Engineer: The target is a carrier domain-containing protein from Kitasatospora phosalacinea.

Target sequence: MPTTTPHEARTRLLAWVEANANAPADSTSPLVGTHAVLDSLALISLTLLIEELRGRAIDPEDYADLDRFSSVDNILRHYFTTDEQSDGAPGARA

Starting nanobody, numbered sequentially along the chain: QVQLQESGGGLVQAGGSLKLSCTASGLNSDIKLLGWFRQIARKKREFVASILLRSGGINYLDSVKGRFIISRDDAKNTLYLQMNSLKPEDTAVYYCAAIAARFSGGTFITYAYWGQGTQVTVSS

Co-folded model of the target and the binder:
């Protein structure tokens, strides 16, 4: 249902992280771990944004691999990759 | 107005159990997540458990997995945390949280609503 493009997702994710980080941040900034620029509340709030942009939930098993949430670049790579297999969805944007 | 009220805290021996409750009022369609956080003395508040309201997805802090069970009763607007096999390091003030989120004019806005907290003390 949602038609968020990878470019649009990048723009919104970066804007949110920059506004909610405790230090200046970019697409490579660590979001988890000892040097994380987000506290745990902000990180959870970020997962809500990811779900809104995707239009669907994050699979619970994904939380076992925190590396996929380690930066905006990793989130984009795992969740917002362009996919040519949009079966019969006319007008879908990449 | 969103309001959250925790109860059920207290003193318990290591290995024991407690069940926390959080009654919620004034919830609206912007509330996307209900959860529990805790604050161990002189440390930052940390995530414990959550339920995503859209999907029902449940997450736990690794150190409580298999010991704590989050649940909710929609009819009573109540969130629960069953805490089993309690350890002294679980001693903290436990907070109920409701996280609202929505897009407003292209900006993603989030809010966290907190209860007053309830003390859990686990004696060795």
């Amino acid at each position: 249902m949602p038609t968020t493009t990878p470019h649009e997702a990048r723009t919104r994710l970066l804007a949110w992280v920059e506004a909610n980080a405790n230090a200046p941040a970019d697409s490579t900034s660590p979001l988890v771990g000892t040097h994380a620029v987000l506290d745990s509340l902000a990180l959870i709030s970020l997962t809500l944004l990811i779900e809104e942009l995707r239009g669907r939930a994050i699979d619970p098993e994904d939380y076992a691999d925190l590396d996929r949430f380690s930066s905006v670049d990793n989130i984009l790579r795992h969740y917002f990759t362009t996919d040519e297999q949009s079966d019969g969805a006319p007008g879908a944007r990449a | 107005q969103v309001q959250l009220q925790e109860s059920g805290g207290g003193l318990v021996q290591a290995g024991g159990s407690l069940k926390l409750s959080c009654t919620a009022s004034g919830l609206n369609s912007d509330i996307k997540l209900l959860g529990w956080f805790r604050q161990i003395a002189r440390k930052k508040r940390e995530f414990v458990a959550s339920i995503l309201l859209r999907s029902g997805g449940i997450n736990y802090l690794d150190s409580v997995k298999g010991r704590f069970i989050i649940s909710r009763d929609d009819a009573k607007n109540t969130l629960y945390l069953q805490m089993n096999s309690l350890k002294p390091e679980d001693t903290a003030v436990y907070y109920c949280a409701a996280i609202a989120a929505r897009f407003s004019g292209g900006t993603f806005i989030t809010y966290a609503y907190w209860g007053q907290g309830t003390q859990v003390t686990v004696s060795s």

Analyst: All structures and binding effects here are model predictions, and experiments might show something different.

Engineer: How does the nanobody mutation F108K stack up against the parent sequence on binding?

Analyst: It is predicted to fall behind. F108, in CDR3, rests against the target's helical residues W16, L48, L49 and E52, while the lysine variant has no reliable placement. Trading that packing for a positive charge probably suits this largely hydrophobic patch poorly.

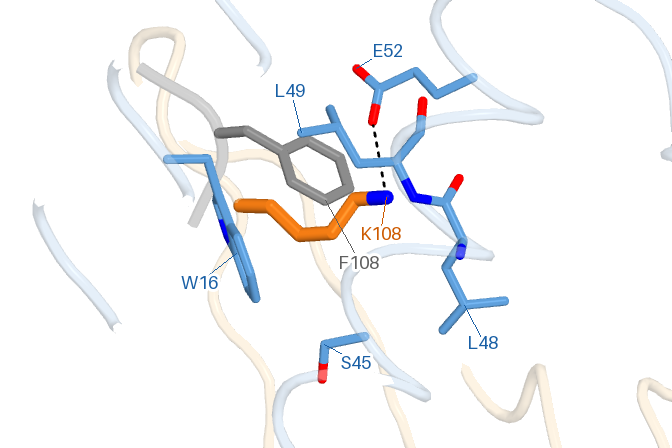
F108K beside target W16, L48, L49 and E52, with the old side chain gray, the new one orange and target residues blue. Here and below, any dashes link polar atoms that lie close in one sampled model; only those that persist from model to model count as bonds in the text.

Engineer: Is binding preserved, improved or reduced following T110S?

Analyst: Preserved, in the predictions. In CDR3, threonine's packing against target S45 gives way to a serine hydrogen bond with the same residue. The nanobody's L52 also gains contact with target Y63, while its L33 loses target L48. These exchanges may balance, and T110 stays.

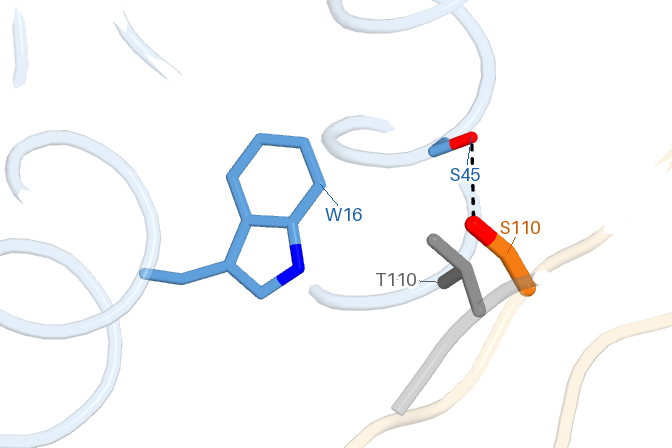
T110S with target W16 and S45.

Engineer: Which binds more tightly, G106D or the parent sequence?

Analyst: Neither; their predicted binding looks equivalent. This CDR3 glycine hydrogen-bonds to target R12 through its backbone. Aspartate forms a salt bridge there instead, and the nanobody's L33 loses target L48. Swapping one polar link for another seems to add little, so G106 stays.

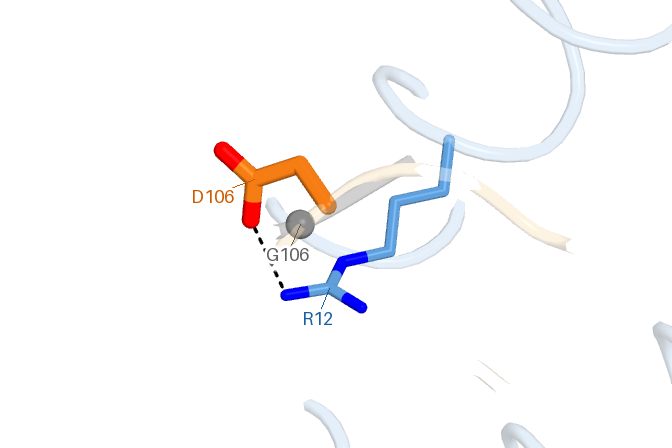
G106D with target R12.

Engineer: Is A101K harmful or helpful to the complex?

Analyst: Harmful, by prediction. A101 in CDR3 only grazes target L48, and with lysine the binding arrangement becomes uncertain. A long, charged side chain may be hard to accommodate beside that leucine.

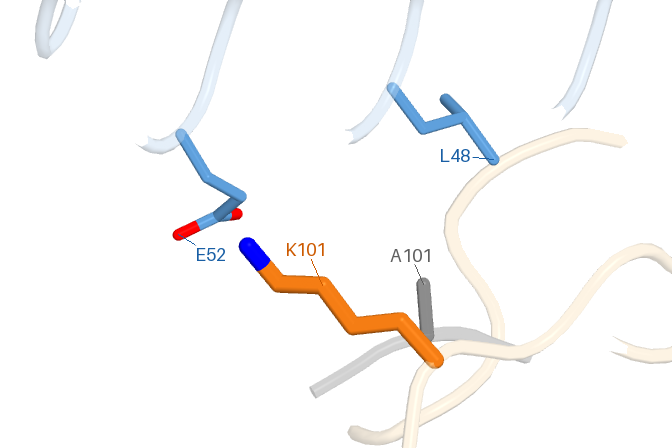
A101K laid onto the parent sequence's pose, with target L48 and E52.

Engineer: After F108Q, does the nanobody attach better than before?

Analyst: No, it is predicted to attach less well, with no dependable pose. Neutral, polar glutamine presumably gives up the ring's packing on target W16, L48, L49 and E52 without offering enough in return.

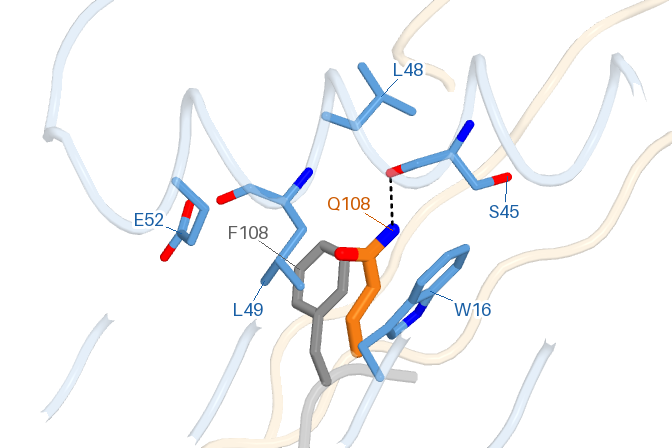
F108Q with target W16, L48, L49 and E52.

Engineer: Should I expect K32I to boost binding?

Analyst: No, expect a decline. K32 in CDR1 lies against target L48, and the isoleucine variant cannot be placed with confidence. Lysine's flexible carbon chain may fit there better than a branched one, or its charge may complement nearby target E52.

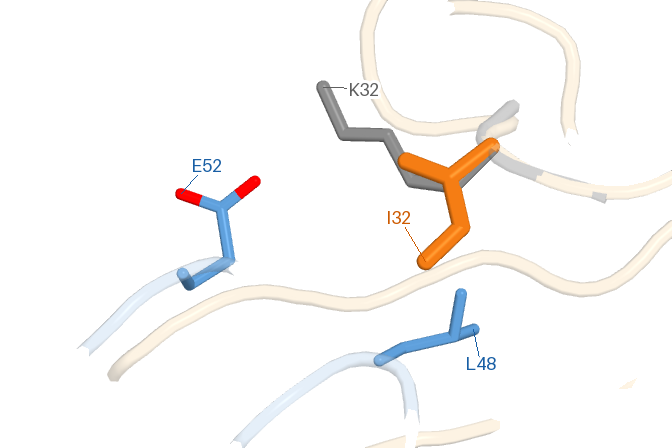
K32I laid onto the parent sequence's pose, with target L48 and E52.

Engineer: Where does T110A stand against the parent sequence?

Analyst: Roughly level in predicted binding. Alanine only brushes target W16 and S45, where threonine packs against S45, and the nanobody's L33 picks up target I44. The hydroxyl at 110 appears dispensable, but removing it brings no gain, so T110 remains.

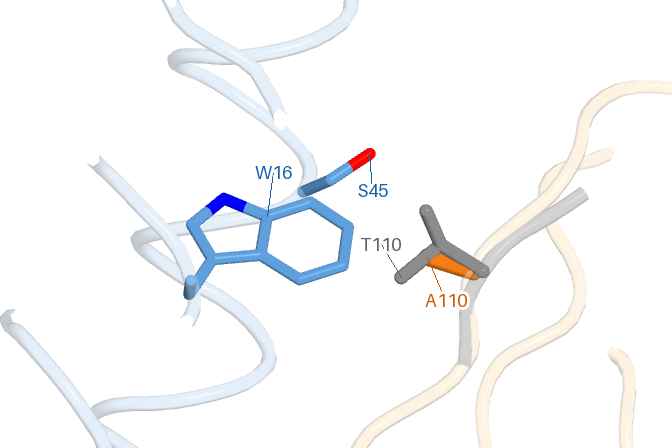
T110A with target W16 and S45.

Engineer: Does F108T preserve, improve or reduce binding?

Analyst: It reduces predicted binding and leaves the pose in doubt. Threonine is probably too small to cover target W16, L48, L49 and E52 as the ring does, and it has no charge with which to compensate.

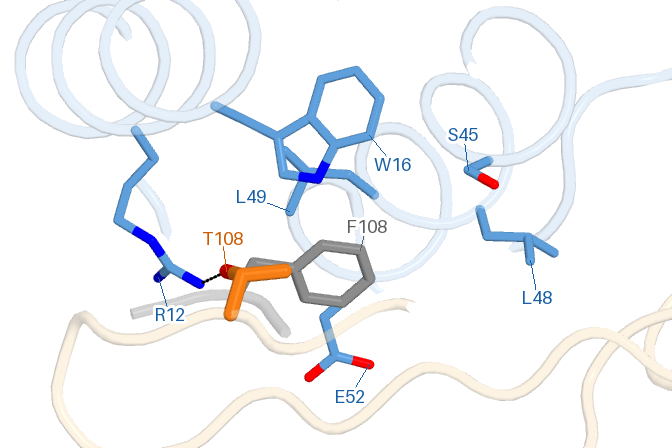
F108T with target R12, W16, L48, L49 and E52.

Engineer: Between S55G and the parent sequence, which holds the target more tightly?

Analyst: They are predicted to be equivalent. Serine and glycine at this CDR2 position both make only glancing contact with A57, in a target loop. The serine side chain seems to contribute little, and the parent sequence is unchanged.

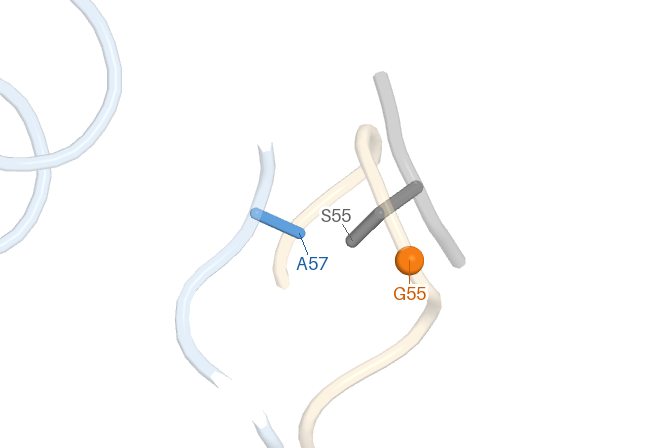
S55G with target A57.

Engineer: Does G106Y help or harm the complex?

Analyst: Neither; the computed effect is about neutral. Tyrosine keeps the backbone hydrogen bond to target R12 and also packs against that arginine. There seems to be room for a ring but little reward, so it is not adopted.

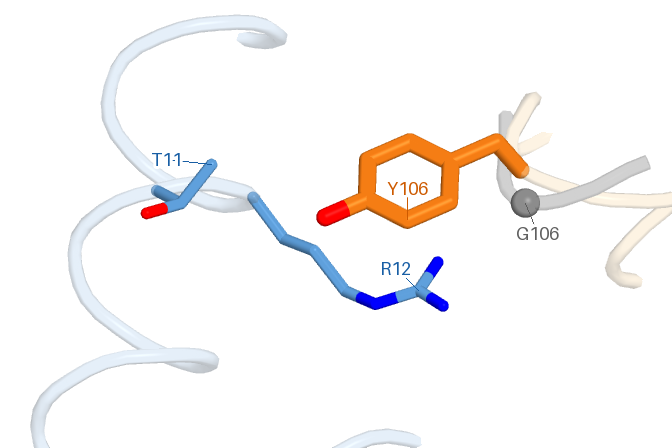
G106Y with target T11 and R12.

Engineer: Does the nanobody attach better with G106H?

Analyst: No, about as before in the model. Histidine loses the backbone hydrogen bond and hardly meets target R12, while the nanobody's L52 gains target Y63. That bond looks nonessential and the position tolerant. Glycine stays.

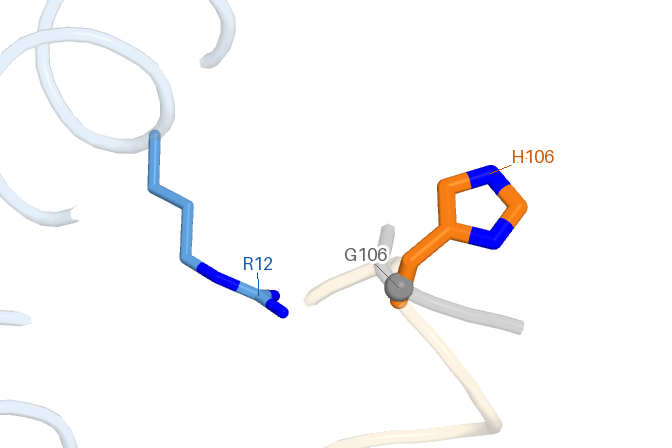
G106H with target R12.

Engineer: Is a boost likely from I99R?

Analyst: No, a decline is expected. I99 in CDR3 packs against target L48, and the arginine variant has no trustworthy pose. A bulky charged group is probably unwelcome among the target's hydrophobic L41, I44 and L48.

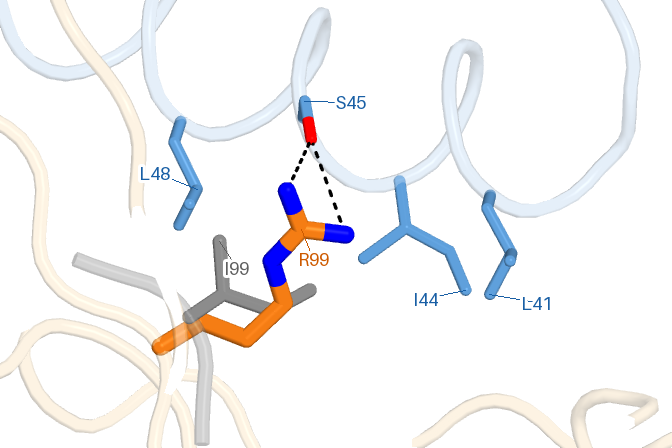
I99R with target L41, I44, S45 and L48.

Engineer: How does S55D compare with the parent sequence?

Analyst: It is far ahead in predicted binding and becomes the new parent sequence. Like serine, aspartate only skims target A57, although the nanobody's L33 gains packing on target I44. T110A gains that same contact without benefit, so the contacts do not explain an improvement this large.

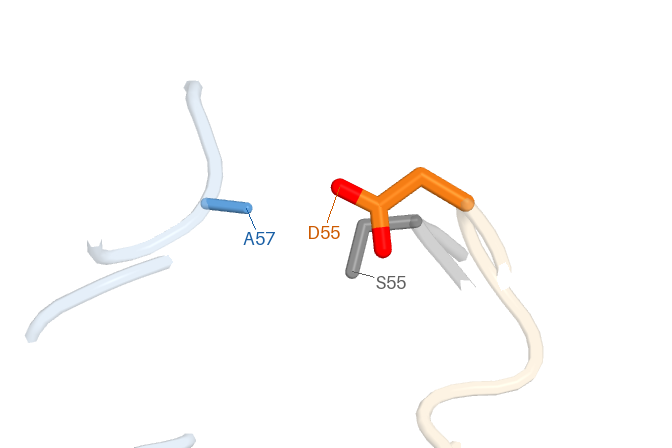
S55D with target A57.

Engineer: With D55 in place, is binding preserved, improved or reduced by I99V?

Analyst: The prediction is that it is preserved. In this parent sequence, I99 reaches both target L41 and L48, while the shorter valine keeps only L48. Hydrophobic contact with L48 may be enough, but with nothing gained, isoleucine stays.

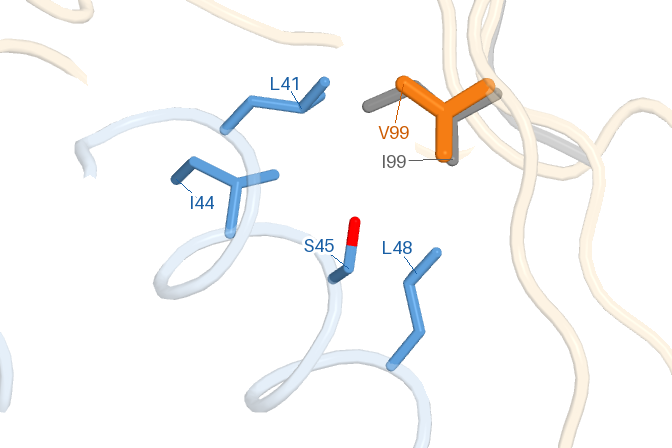
I99V with target L41, I44, S45 and L48.

Engineer: Which is the tighter binder, F108D or the parent sequence?

Analyst: The F108D variant, as modelled, so it is carried forward along with S55D. Aspartate gives up the ring's contacts with target W16, L48 and E52, keeps L49 and forms a salt bridge with target R12. The nanobody's F103 gains target L48 while losing R12 and L53.

The charge pair plausibly repays the lost packing, as lysine, glutamine and threonine cannot. Those three are tested without D55, however, so the comparison is imperfect.

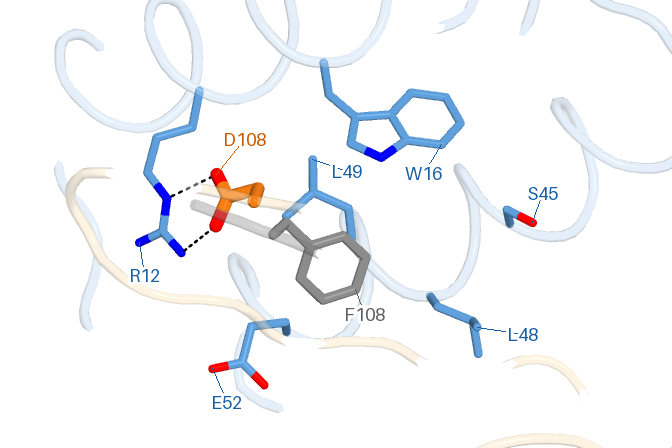
F108D with target R12, W16, L48, L49 and E52.

Engineer: Is F103I helpful or harmful?

Analyst: Very harmful, according to the prediction. The CDR3 ring at 103 covers target L48, L49 and E52, whereas isoleucine meets E52 and L53 and leaves both L48 and L49. Being hydrophobic is apparently not enough here; the ring's breadth and reach probably matter.

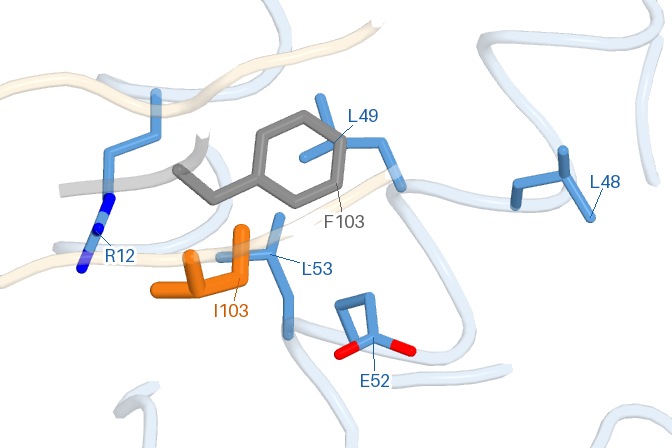
F103I with target L48, L49, E52 and L53.

Engineer: Now that the parent sequence has both D55 and D108, does I99V make it attach better?

Analyst: No, predicted attachment is about as before. Valine again retains target L48 and gives up L41, so the tolerance seems to hold in both backgrounds. I99 is kept.

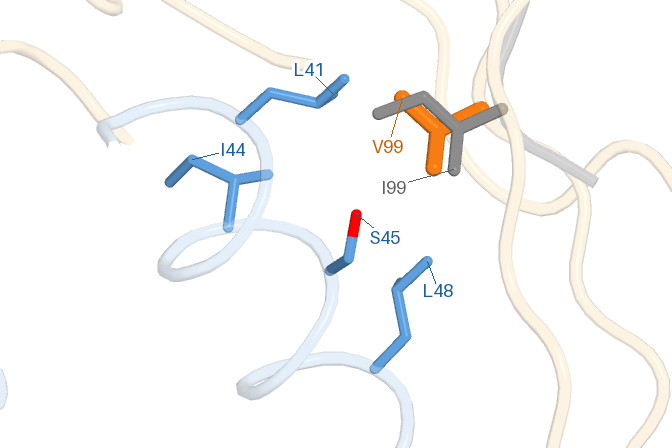
I99V with target L41, I44, S45 and L48.

Engineer: Should I expect stronger binding from T110W?

Analyst: No, expect a large decline. T110 now nestles against target W16 and S45, and the tryptophan variant yields no credible pose. Since serine and alanine are tolerated in the starting design, the likely problem is too much bulk for the space.

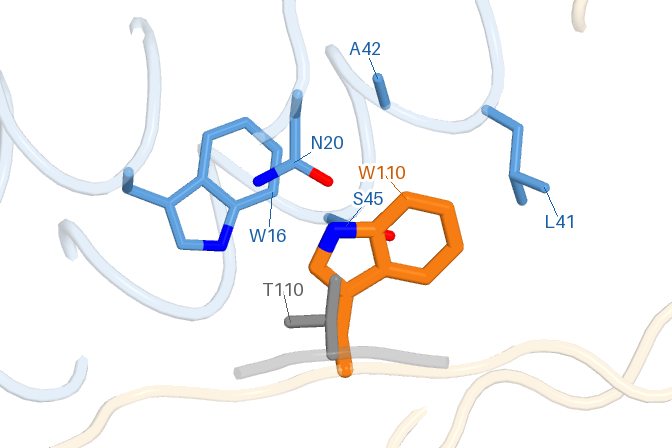
T110W with target W16, N20, L41, A42 and S45.

Engineer: Which design comes out best overall?

Analyst: S55D/F108D. Its predicted binding is far better than the starting nanobody's, and its interface is modelled with confidence.

Final sequence: QVQLQESGGGLVQAGGSLKLSCTASGLNSDIKLLGWFRQIARKKREFVASILLRDGGINYLDSVKGRFIISRDDAKNTLYLQMNSLKPEDTAVYYCAAIAARFSGGTDITYAYWGQGTQVTVSS

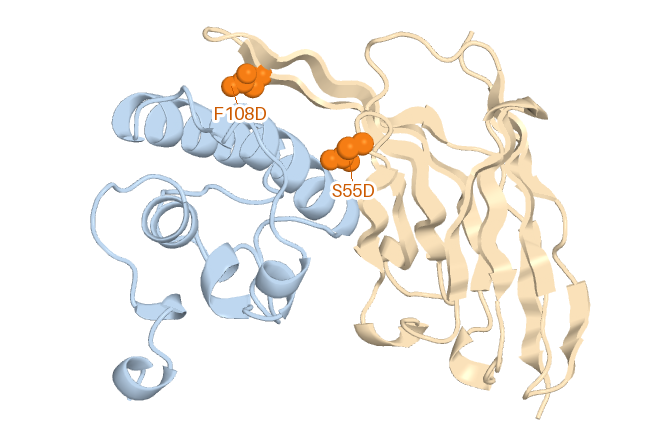
The whole final complex, with the target pale blue, the nanobody pale orange and the side chains that differ from the start as orange spheres.

Engineer: What does this target want from a binder?

Analyst: The predictions favor covering the hydrophobic helical surface formed by target L41, I44, L48 and L49. The nanobody does this with F103, best left aromatic, and a branched hydrophobic residue at 99, either isoleucine or valine. K32 is worth keeping against target L48. The nanobody's L33, F37, F47, A112 and W114 also pack on this surface, F47's backbone hydrogen-bonds to target S40, and N59 meets target Y63, though these positions are untested.

The predictions also favor aspartate at nanobody position 108, where it pairs with target R12, and at 55, where the reason for its large benefit is unclear. Position 110 suits a small side chain beside target W16 and S45, while 106 accepts varied chemistry without gain.

They argue against new positive charges at nanobody positions 99, 101 and 108, glutamine or threonine at 108, isoleucine at 32 or 103, and a side chain as bulky as tryptophan at 110.